A protein surface that mixes charged, polar and hydrocarbon side chains poses a chemical problem: a binder has to bury enough of it to hold on, while making up for the water it strips from every polar group. The surface here belonged to 5-carboxymethyl-2-hydroxymuconate Delta-isomerase from Burkholderiaceae, possibly a single domain of the protein.

Target sequence: MPHLVIAYAQAIESEVNIAHLVDAVHQGAVDSGLFPDGYDIKTRALAYQHVRMGDTQDTFIHVTVRLLSGRNDEQKSKLTLGIVQHIRALAPRVSCVTAEAVDMNRAAYSKDVVHN

Starting minibinder, 81 residues: SELKEALDNLVIILNSADNKKYSKEQMLSEFDKFAEALKKNHPDKADEYIKKMREAVEEKMKKGSLYSGHFHLVIGLYKLA

Folding the sequences together gives this model.
């Protein structure tokens, strides 16, 4: 069950619609084909108010994909590249756009889902 | 490039959170710049992409906010730029 955790520099809110950013990252994960149901994908975003990017005025968007283990490096690379491409398609002037895929330990992951 | 710059400007407008930041005239002006640049650089492909991008601009003008996934259209356009 992937969790897509978006961190971004608060300053980008003047040029990037954050609801659209959440949708773009979510769609990037859908398009990877790694999560057939799509309803299992959980995407969220949080602004970082205080940011330093070396000695620049650069902004950023960073996505951590936390997923259960079992995918190979090629699958993860396709996933992260697709997410970056979807982000860039709505945020052409954000300086630094990155994504990573991080395995969660299956034995240490629990869920309880209720559909009403 | 002229096409990339025009595309960047249009994409920023389409994905703006503030639906009153850009007037209808500004949106159409940036669309026209994009369309002209695309016809100049990729005449064989321009008509289909211009039609699809016009639909996105019209949706933005009507709704003020664009939540739908035009991502594949825009990703395809950046590959040309």
């Amino acid at each position: 069950m992937p969790h897509l955790v978006i961190a971004y520099a608060q300053a980008i809110e003047s040029e990037v619609n954050i609801a659209h950013l959440v949708d773009a990252v979510h769609q990037g994960a859908v398009d990877s084909g790694l999560f057939p149901d799509g309803y299992d994908i959980k995407t969220r975003a949080l602004a970082y108010q205080h940011v330093r990017m070396g000695d620049t005025q650069d902004t950023f968007i960073h996505v951590t994909v936390r997923l259960l283990s079992g995918r190979n490096d090629e699958q993860k690379s396709k996933l992260t590249l697709g997410i970056v491409q979807h982000i860039r398609a709505l945020a052409p002037r954000v300086s630094c756009v990155t994504a990573e895929a991080v395995d969660m330990n299956r034995a240490a992951y629990s869920k309880d889902v209720v559909h009403n | 490039s002229e096409l990339k710059e025009a595309l960047d400007n249009l994409v920023i407008i389409l994905n703006s959170a503030d639906n009153k930041k850009y007037s209808k005239e500004q949106m159409l002006s940036e669309f026209d710049k994009f369309a002209e640049a695309l016809k100049k650089n990729h005449p064989d492909k321009a008509d289909e992409y211009i039609k699809k991008m016009r639909e996105a601009v019209e949706e933005k003008m009507k709704k003020g906010s664009l939540y739908s996934g035009h991502f594949h259209l825009v990703i395809g356009l950046y590959k040309l730029a």

All structures and effects on binding are a model's educated guesses, and none was measured. Each step edited the parent, meaning the best design so far. The starting design could not be placed on the target with any confidence.

The first step was I75G, in the binder's fourth helix, where Ile75 had no assignable contacts. After this edit, the binder was predicted to bind more loosely, and the parent stayed. The variant had no reliable pose either. Glycine tends to destabilize helices, which may have been the cost.

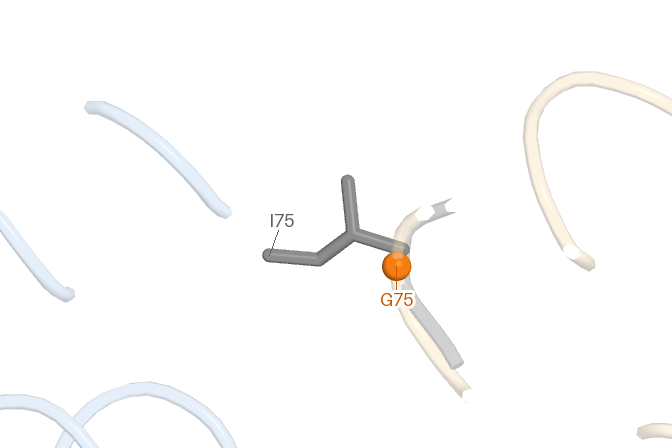
I75G, with the old binder laid onto the new pose and no target residue near enough to draw; close-ups show the old side chain in gray, the new one in orange and target residues in blue. Each close-up shows one of several predicted models, with close polar atoms joined by dashes; the text counts only contacts that most of the models share.

D8H replaced an aspartate in the first helix, also without known partners. It made the binder less potent than the parent in the model and was dropped. Neither design had a trustworthy placement, so contacts could not explain the loss.

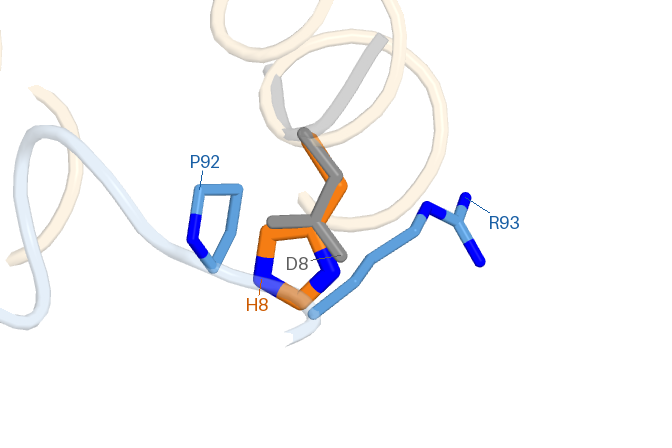
D8H, with target Pro92 and Arg93.

D18K+K21S+L80I changed two loop residues and a leucine in the fourth helix, none with established contacts. The predicted interaction was essentially unaffected, and the parent was retained. The binder's position remained uncertain.

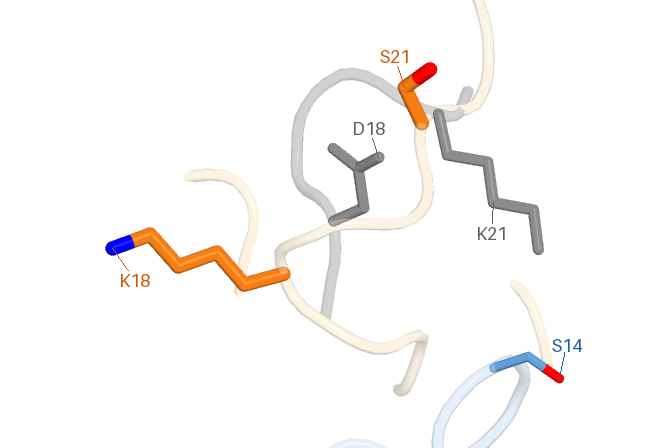
D18K and K21S, with target Ser14.

Next came V11M, at a first-helix valine with no defined partner. The binding outlook was likely negative, and the edit was discarded. The longer, more flexible side chain brought no settled pose from which to read a cause.

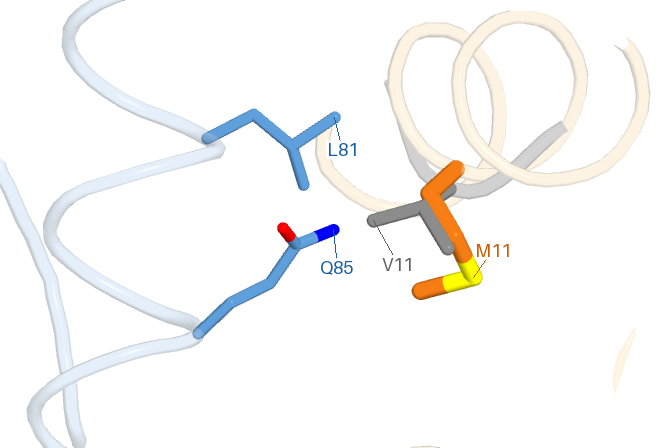
V11M, with the old binder laid onto the new pose, and target Leu81 and Gln85.

S65I+Y67R+I75L altered two loop residues and revisited position 75, all still without assignable contacts. After these edits, the binder was expected to bind more loosely, so none was kept. No dependable pose emerged, and the blame could not be divided among them.

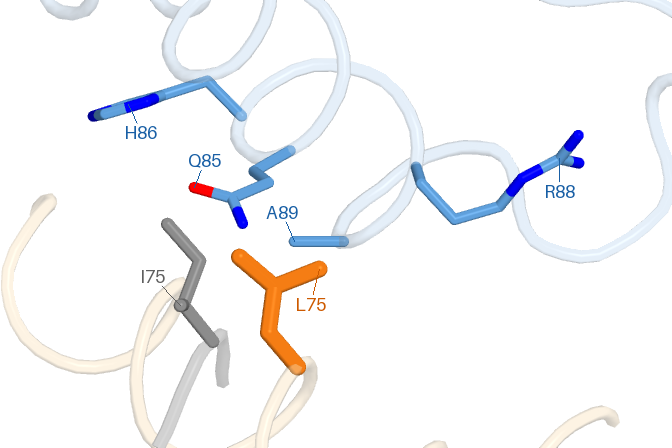
I75L, with target Gln85, His86, Arg88 and Ala89.

N15E put a negative charge in the first helix in place of an asparagine with no known contacts. It lowered the computed potency relative to the parent and was set aside. With the variant also unplaced, the reason stayed obscure.

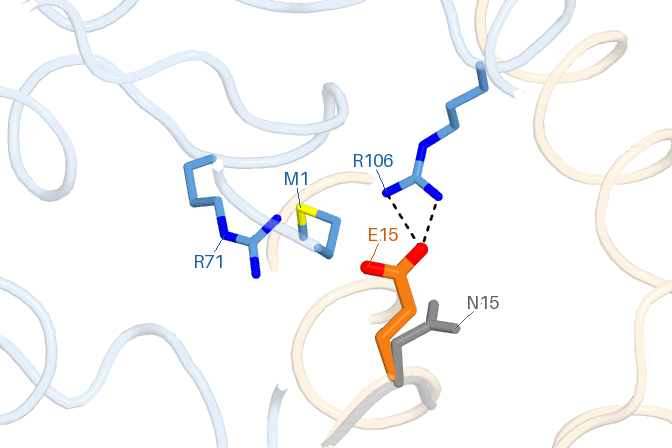
N15E, with the old binder laid onto the new pose, and target Met1, Arg71 and Arg106.

Y78Q exchanged a fourth-helix tyrosine, likewise without defined contacts, for glutamine. The modelled interaction benefited, and this variant became the parent. There was now a confident pose, in which binder Gln78 lay against target Arg88 and hydrogen-bonded to its backbone. A slender, flexible amide probably reached that backbone more easily than a rigid aromatic ring could.

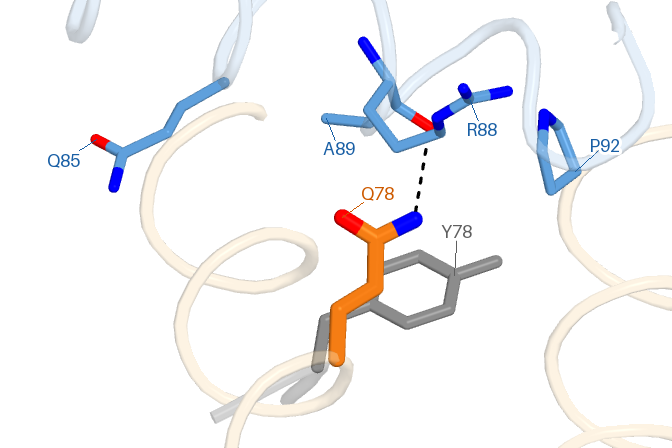
Y78Q, with target Gln85, Arg88, Ala89 and Pro92.

V74A trimmed a valine one helical turn away, which rested on target Ala89. The binding forecast was negative, and valine stayed. The pose became uncertain again. Alanine offers a partner only a methyl group, so the binder presumably needed valine's extra reach to close the gap.

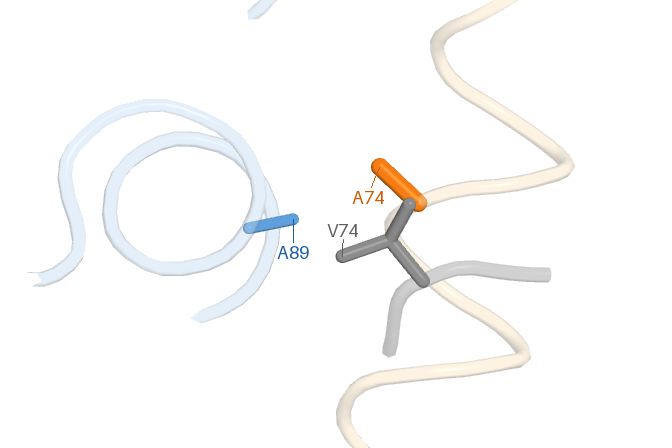
V74A, with target Ala89.

Y67G removed a loop tyrosine that leaned on target Asp23. After this edit, the binder was predicted to bind about as before, and the parent was unchanged. Glycine made no lasting contact, suggesting that the ring had contributed little against this charged side chain.

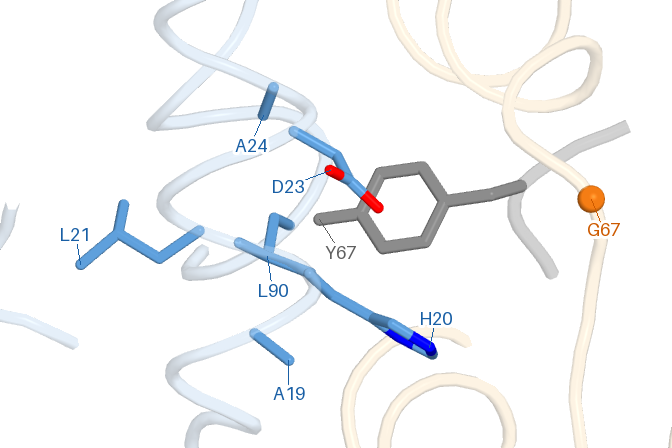
Y67G, with target Ala19, His20, Leu21, Asp23, Ala24 and Leu90.

N15Q+K60Y+H70F touched the first, third and fourth helices. Binder Asn15 had packed against target Leu90, while Lys60 and His70 had no regular partners. The combination raised the predicted potency and became the parent. Gln15 kept the packing and added hydrogen bonds to the backbones of target Asn17 and Leu90, Phe70 just grazed Leu90, and Tyr60 stayed clear of the interface. Binder Ile12 and Leu66 also gained contacts with target Glu15 and His20, respectively, while binder Ala17 left target Asn17. Glutamine's longer reach was a plausible contributor, but no edit could be credited alone.

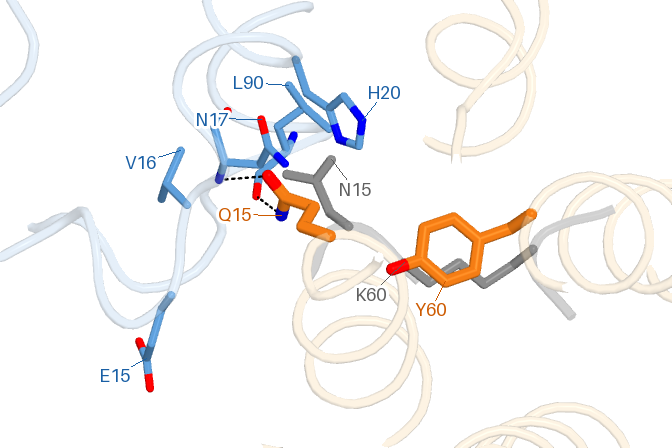
N15Q and K60Y, with target Glu15, Val16, Asn17, His20 and Leu90.

V74W placed tryptophan where valine met target Ala89. The computed interaction suffered badly, and the edit was rejected. Trp74 still touched Ala89 and even hydrogen-bonded to its backbone, but binder Ile75 lost target Gln85, and binder Gln78 lost its bond to the target's Arg88 backbone. The bulky ring seemed to have levered the neighboring stretch of helix away.

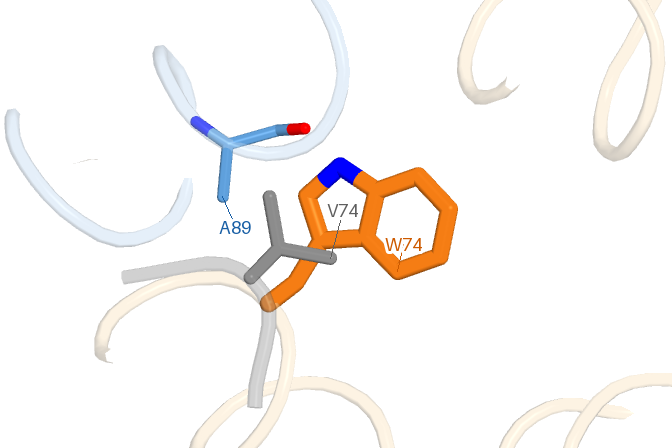
V74W, with target Ala89.

F71V shrank a fourth-helix phenylalanine that spread across target Asp23, Ala24, Gln27, His86 and Leu90. The binding outlook was likely positive, and the edit was carried forward. Val71 touched only His86 and Leu90. Perhaps the ring had crowded the site or shielded polar groups from water, whereas valine kept the useful hydrophobic contact.

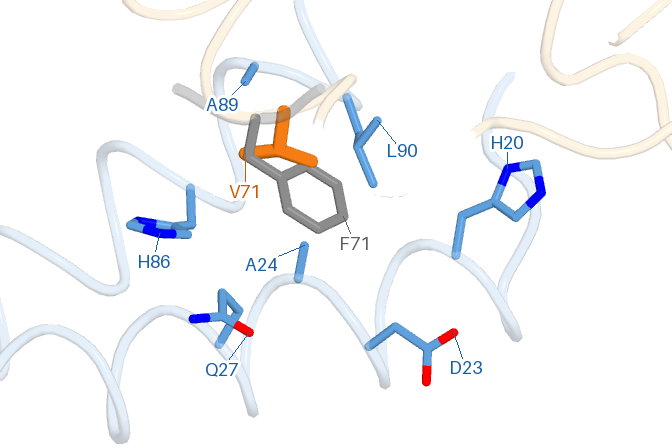
F71V, with target His20, Asp23, Ala24, Gln27, His86, Ala89 and Leu90.

K79S replaced a fourth-helix lysine that had no persistent contact. After this edit, the binder was expected to bind much as before, so the parent stood. Serine found no partner either, consistent with a position outside the interface, although binder Gln15 stopped packing on target Asn17.

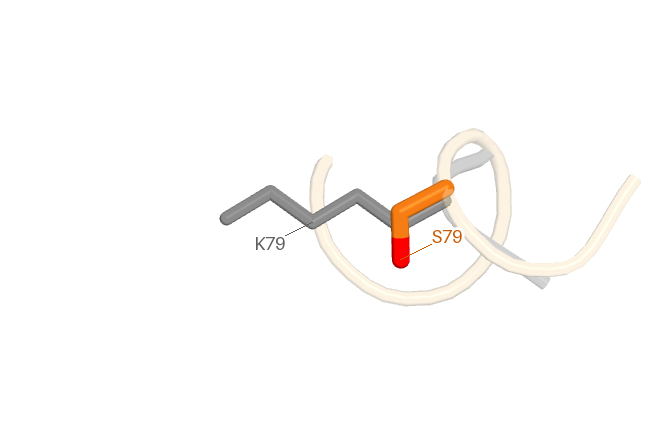
K79S, with no target residue near enough to draw.

Q15K changed the binder glutamine that packed on target Asn17 and Leu90 and hydrogen-bonded to the Leu90 backbone. It made the binder far less potent in the model and was abandoned. The binder could no longer be placed reliably. Lysine can donate hydrogen bonds but not accept them, and its charge is costly to bury, so this spot probably suited a neutral amide.

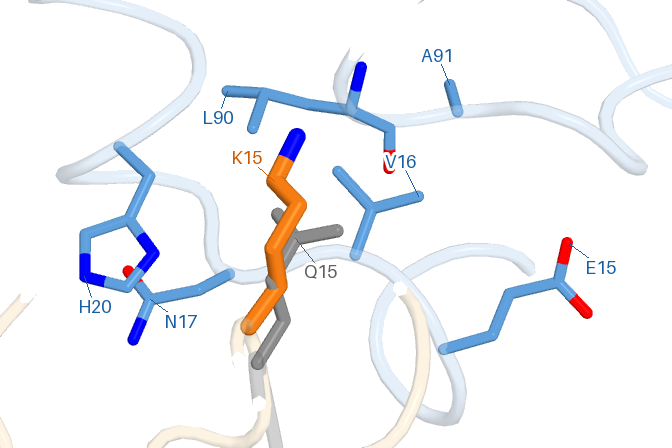
Q15K, with the variant laid onto the earlier design's pose, and target Glu15, Val16, Asn17, His20, Leu90 and Ala91.

A17G removed the methyl group of a binder loop alanine that by then had no stable contact. The predicted interaction benefited, giving a new parent. Gly17 made no steady contact itself, but binder Lys21 gained a hydrogen bond to the backbone of target Ser14, and binder Gln78 gained packing on target Arg88. Glycine's backbone freedom may have let the loop settle closer.

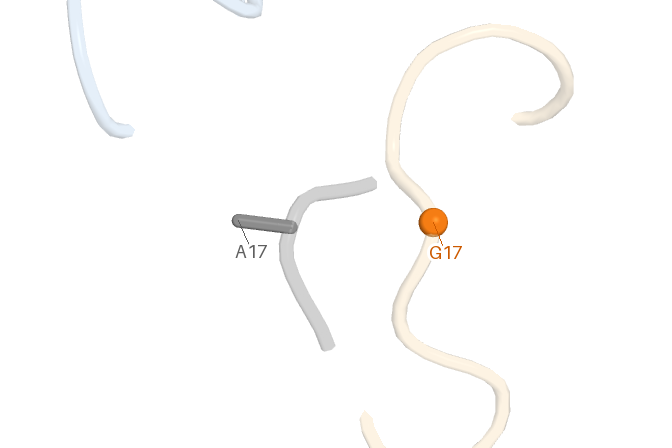
A17G, with the old binder laid onto the new pose and no target residue near enough to draw.

I12K introduced a charge at a first-helix isoleucine that lay against target Glu15 and Arg93. The binding forecast was unfavorable, and isoleucine remained. Lys12 formed a salt bridge with Glu15, and binder Gln15 picked up target His20, but the Arg93 contact and the bond from binder Lys21 to target Ser14 disappeared. The ion pair apparently did not repay those losses, and nearby Arg93 may have repelled the lysine.

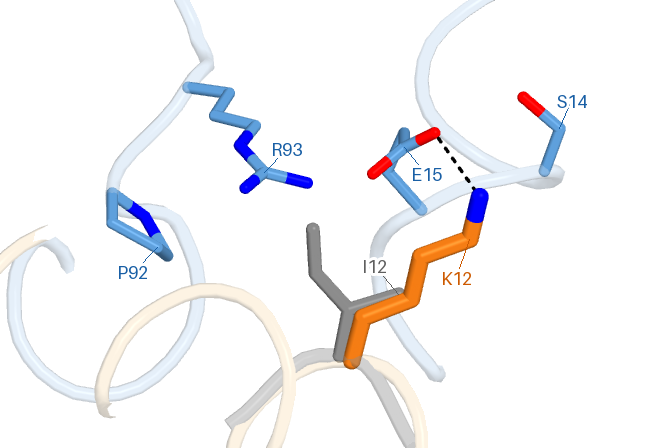
I12K, with target Ser14, Glu15, Pro92 and Arg93.

V74F tried phenylalanine at the binder valine facing target Ala89. After this edit, the binder was predicted to bind much more loosely, and the parent was kept. Phe74 reached both Ala89 and Leu90, so the contacts alone did not explain the drop. Taken with alanine and tryptophan, it suggested a gap sized for valine.

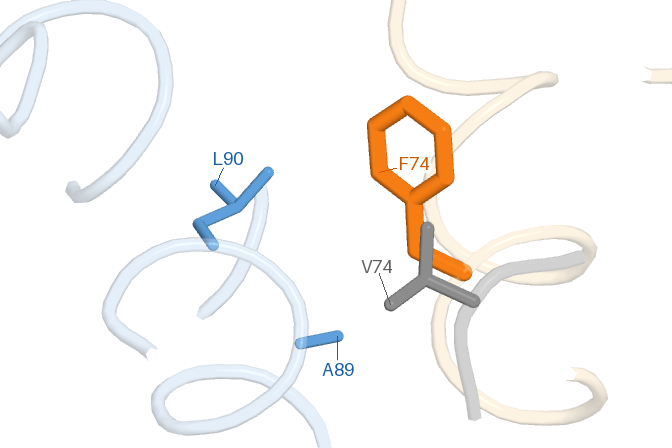
V74F, with target Ala89 and Leu90.

V71N substituted a similarly sized polar residue for the valine on target His86 and Leu90. It reduced the expected potency and was not adopted. Asn71 kept Leu90 but traded packing on His86 for a hydrogen bond to its backbone. The first helix's contacts shifted too, with binder Ile12 moving from target Glu15 to Pro92, and binder Gln15 exchanging target Asn17 for Glu15 and His20. Burying an amide beside leucine probably cost more than the new bond returned.

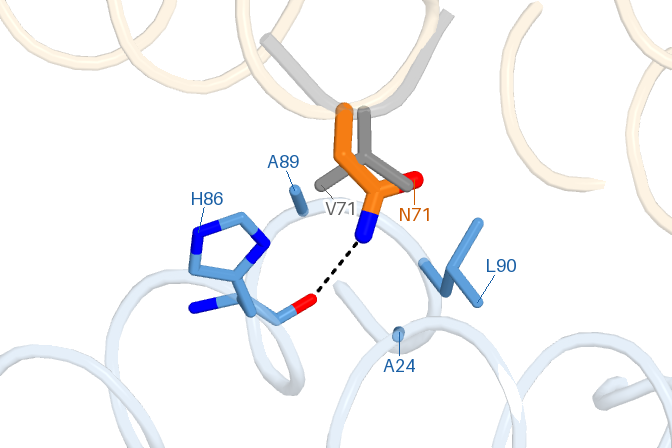
V71N, with target Ala24, His86, Ala89 and Leu90.

V11N made the same exchange in the first helix, where valine packed on target Leu90 and Pro92. The modelled interaction suffered severely, and the parent stayed. Asn11 held Pro92 and hydrogen-bonded to the target's Ala89 backbone, but lost Leu90. Binder Gln15 shifted its packing from target Asn17 to His20, and binder Lys21 released target Ser14. This nonpolar patch seemed to need a compact hydrocarbon partner, which would also fit the earlier result with methionine, though that variant had no reliable pose.

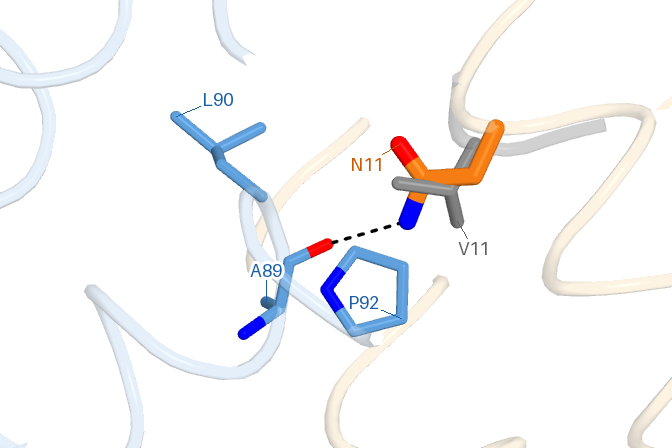
V11N, with target Ala89, Leu90 and Pro92.

The best design overall carried N15Q+A17G+K60Y+H70F+F71V+Y78Q. It had a confidently modelled interface and was predicted to bind far better than the start.

Final sequence: SELKEALDNLVIILQSGDNKKYSKEQMLSEFDKFAEALKKNHPDKADEYIKKMREAVEEYMKKGSLYSGFVHLVIGLQKLA

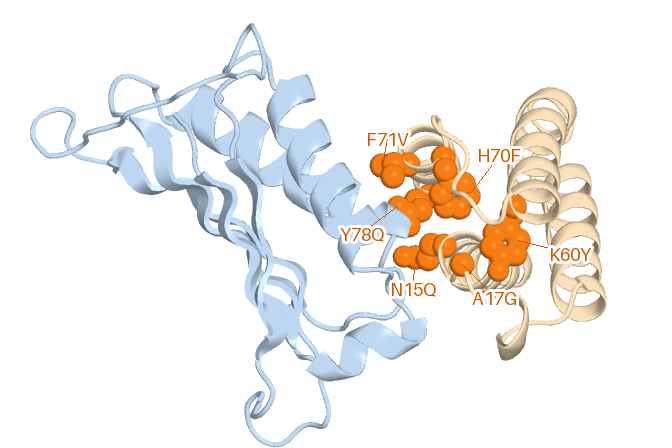
The whole final complex, with the target in pale blue, the binder in pale orange and side chains that differ from the start as orange spheres.

For this target, the predictions favored compact hydrophobic side chains from the first and fourth helices around target His86, Ala89, Leu90 and Pro92. Binder Val11, Val71 and Val74 carried that core, alongside Phe70 on target Leu90 and Ile75 on target Gln85 and His86. Around it, they favored glutamines at binder positions 15 and 78 to reach the target's backbone at Asn17, Leu90 and Arg88, isoleucine at 12 against target Glu15 and Arg93, and glycine at 17, with Lys21 bonding to target Ser14. Binder Asn9 and His72 added hydrogen bonds to target Arg93 and Asp31, respectively, though neither was tested.

The predictions argued against aromatic rings at binder positions 71 and 74, alanine at 74, asparagine at 11 or 71, and lysine at 12 or 15. An added hydrogen bond or salt bridge was not enough when it came at the expense of close packing.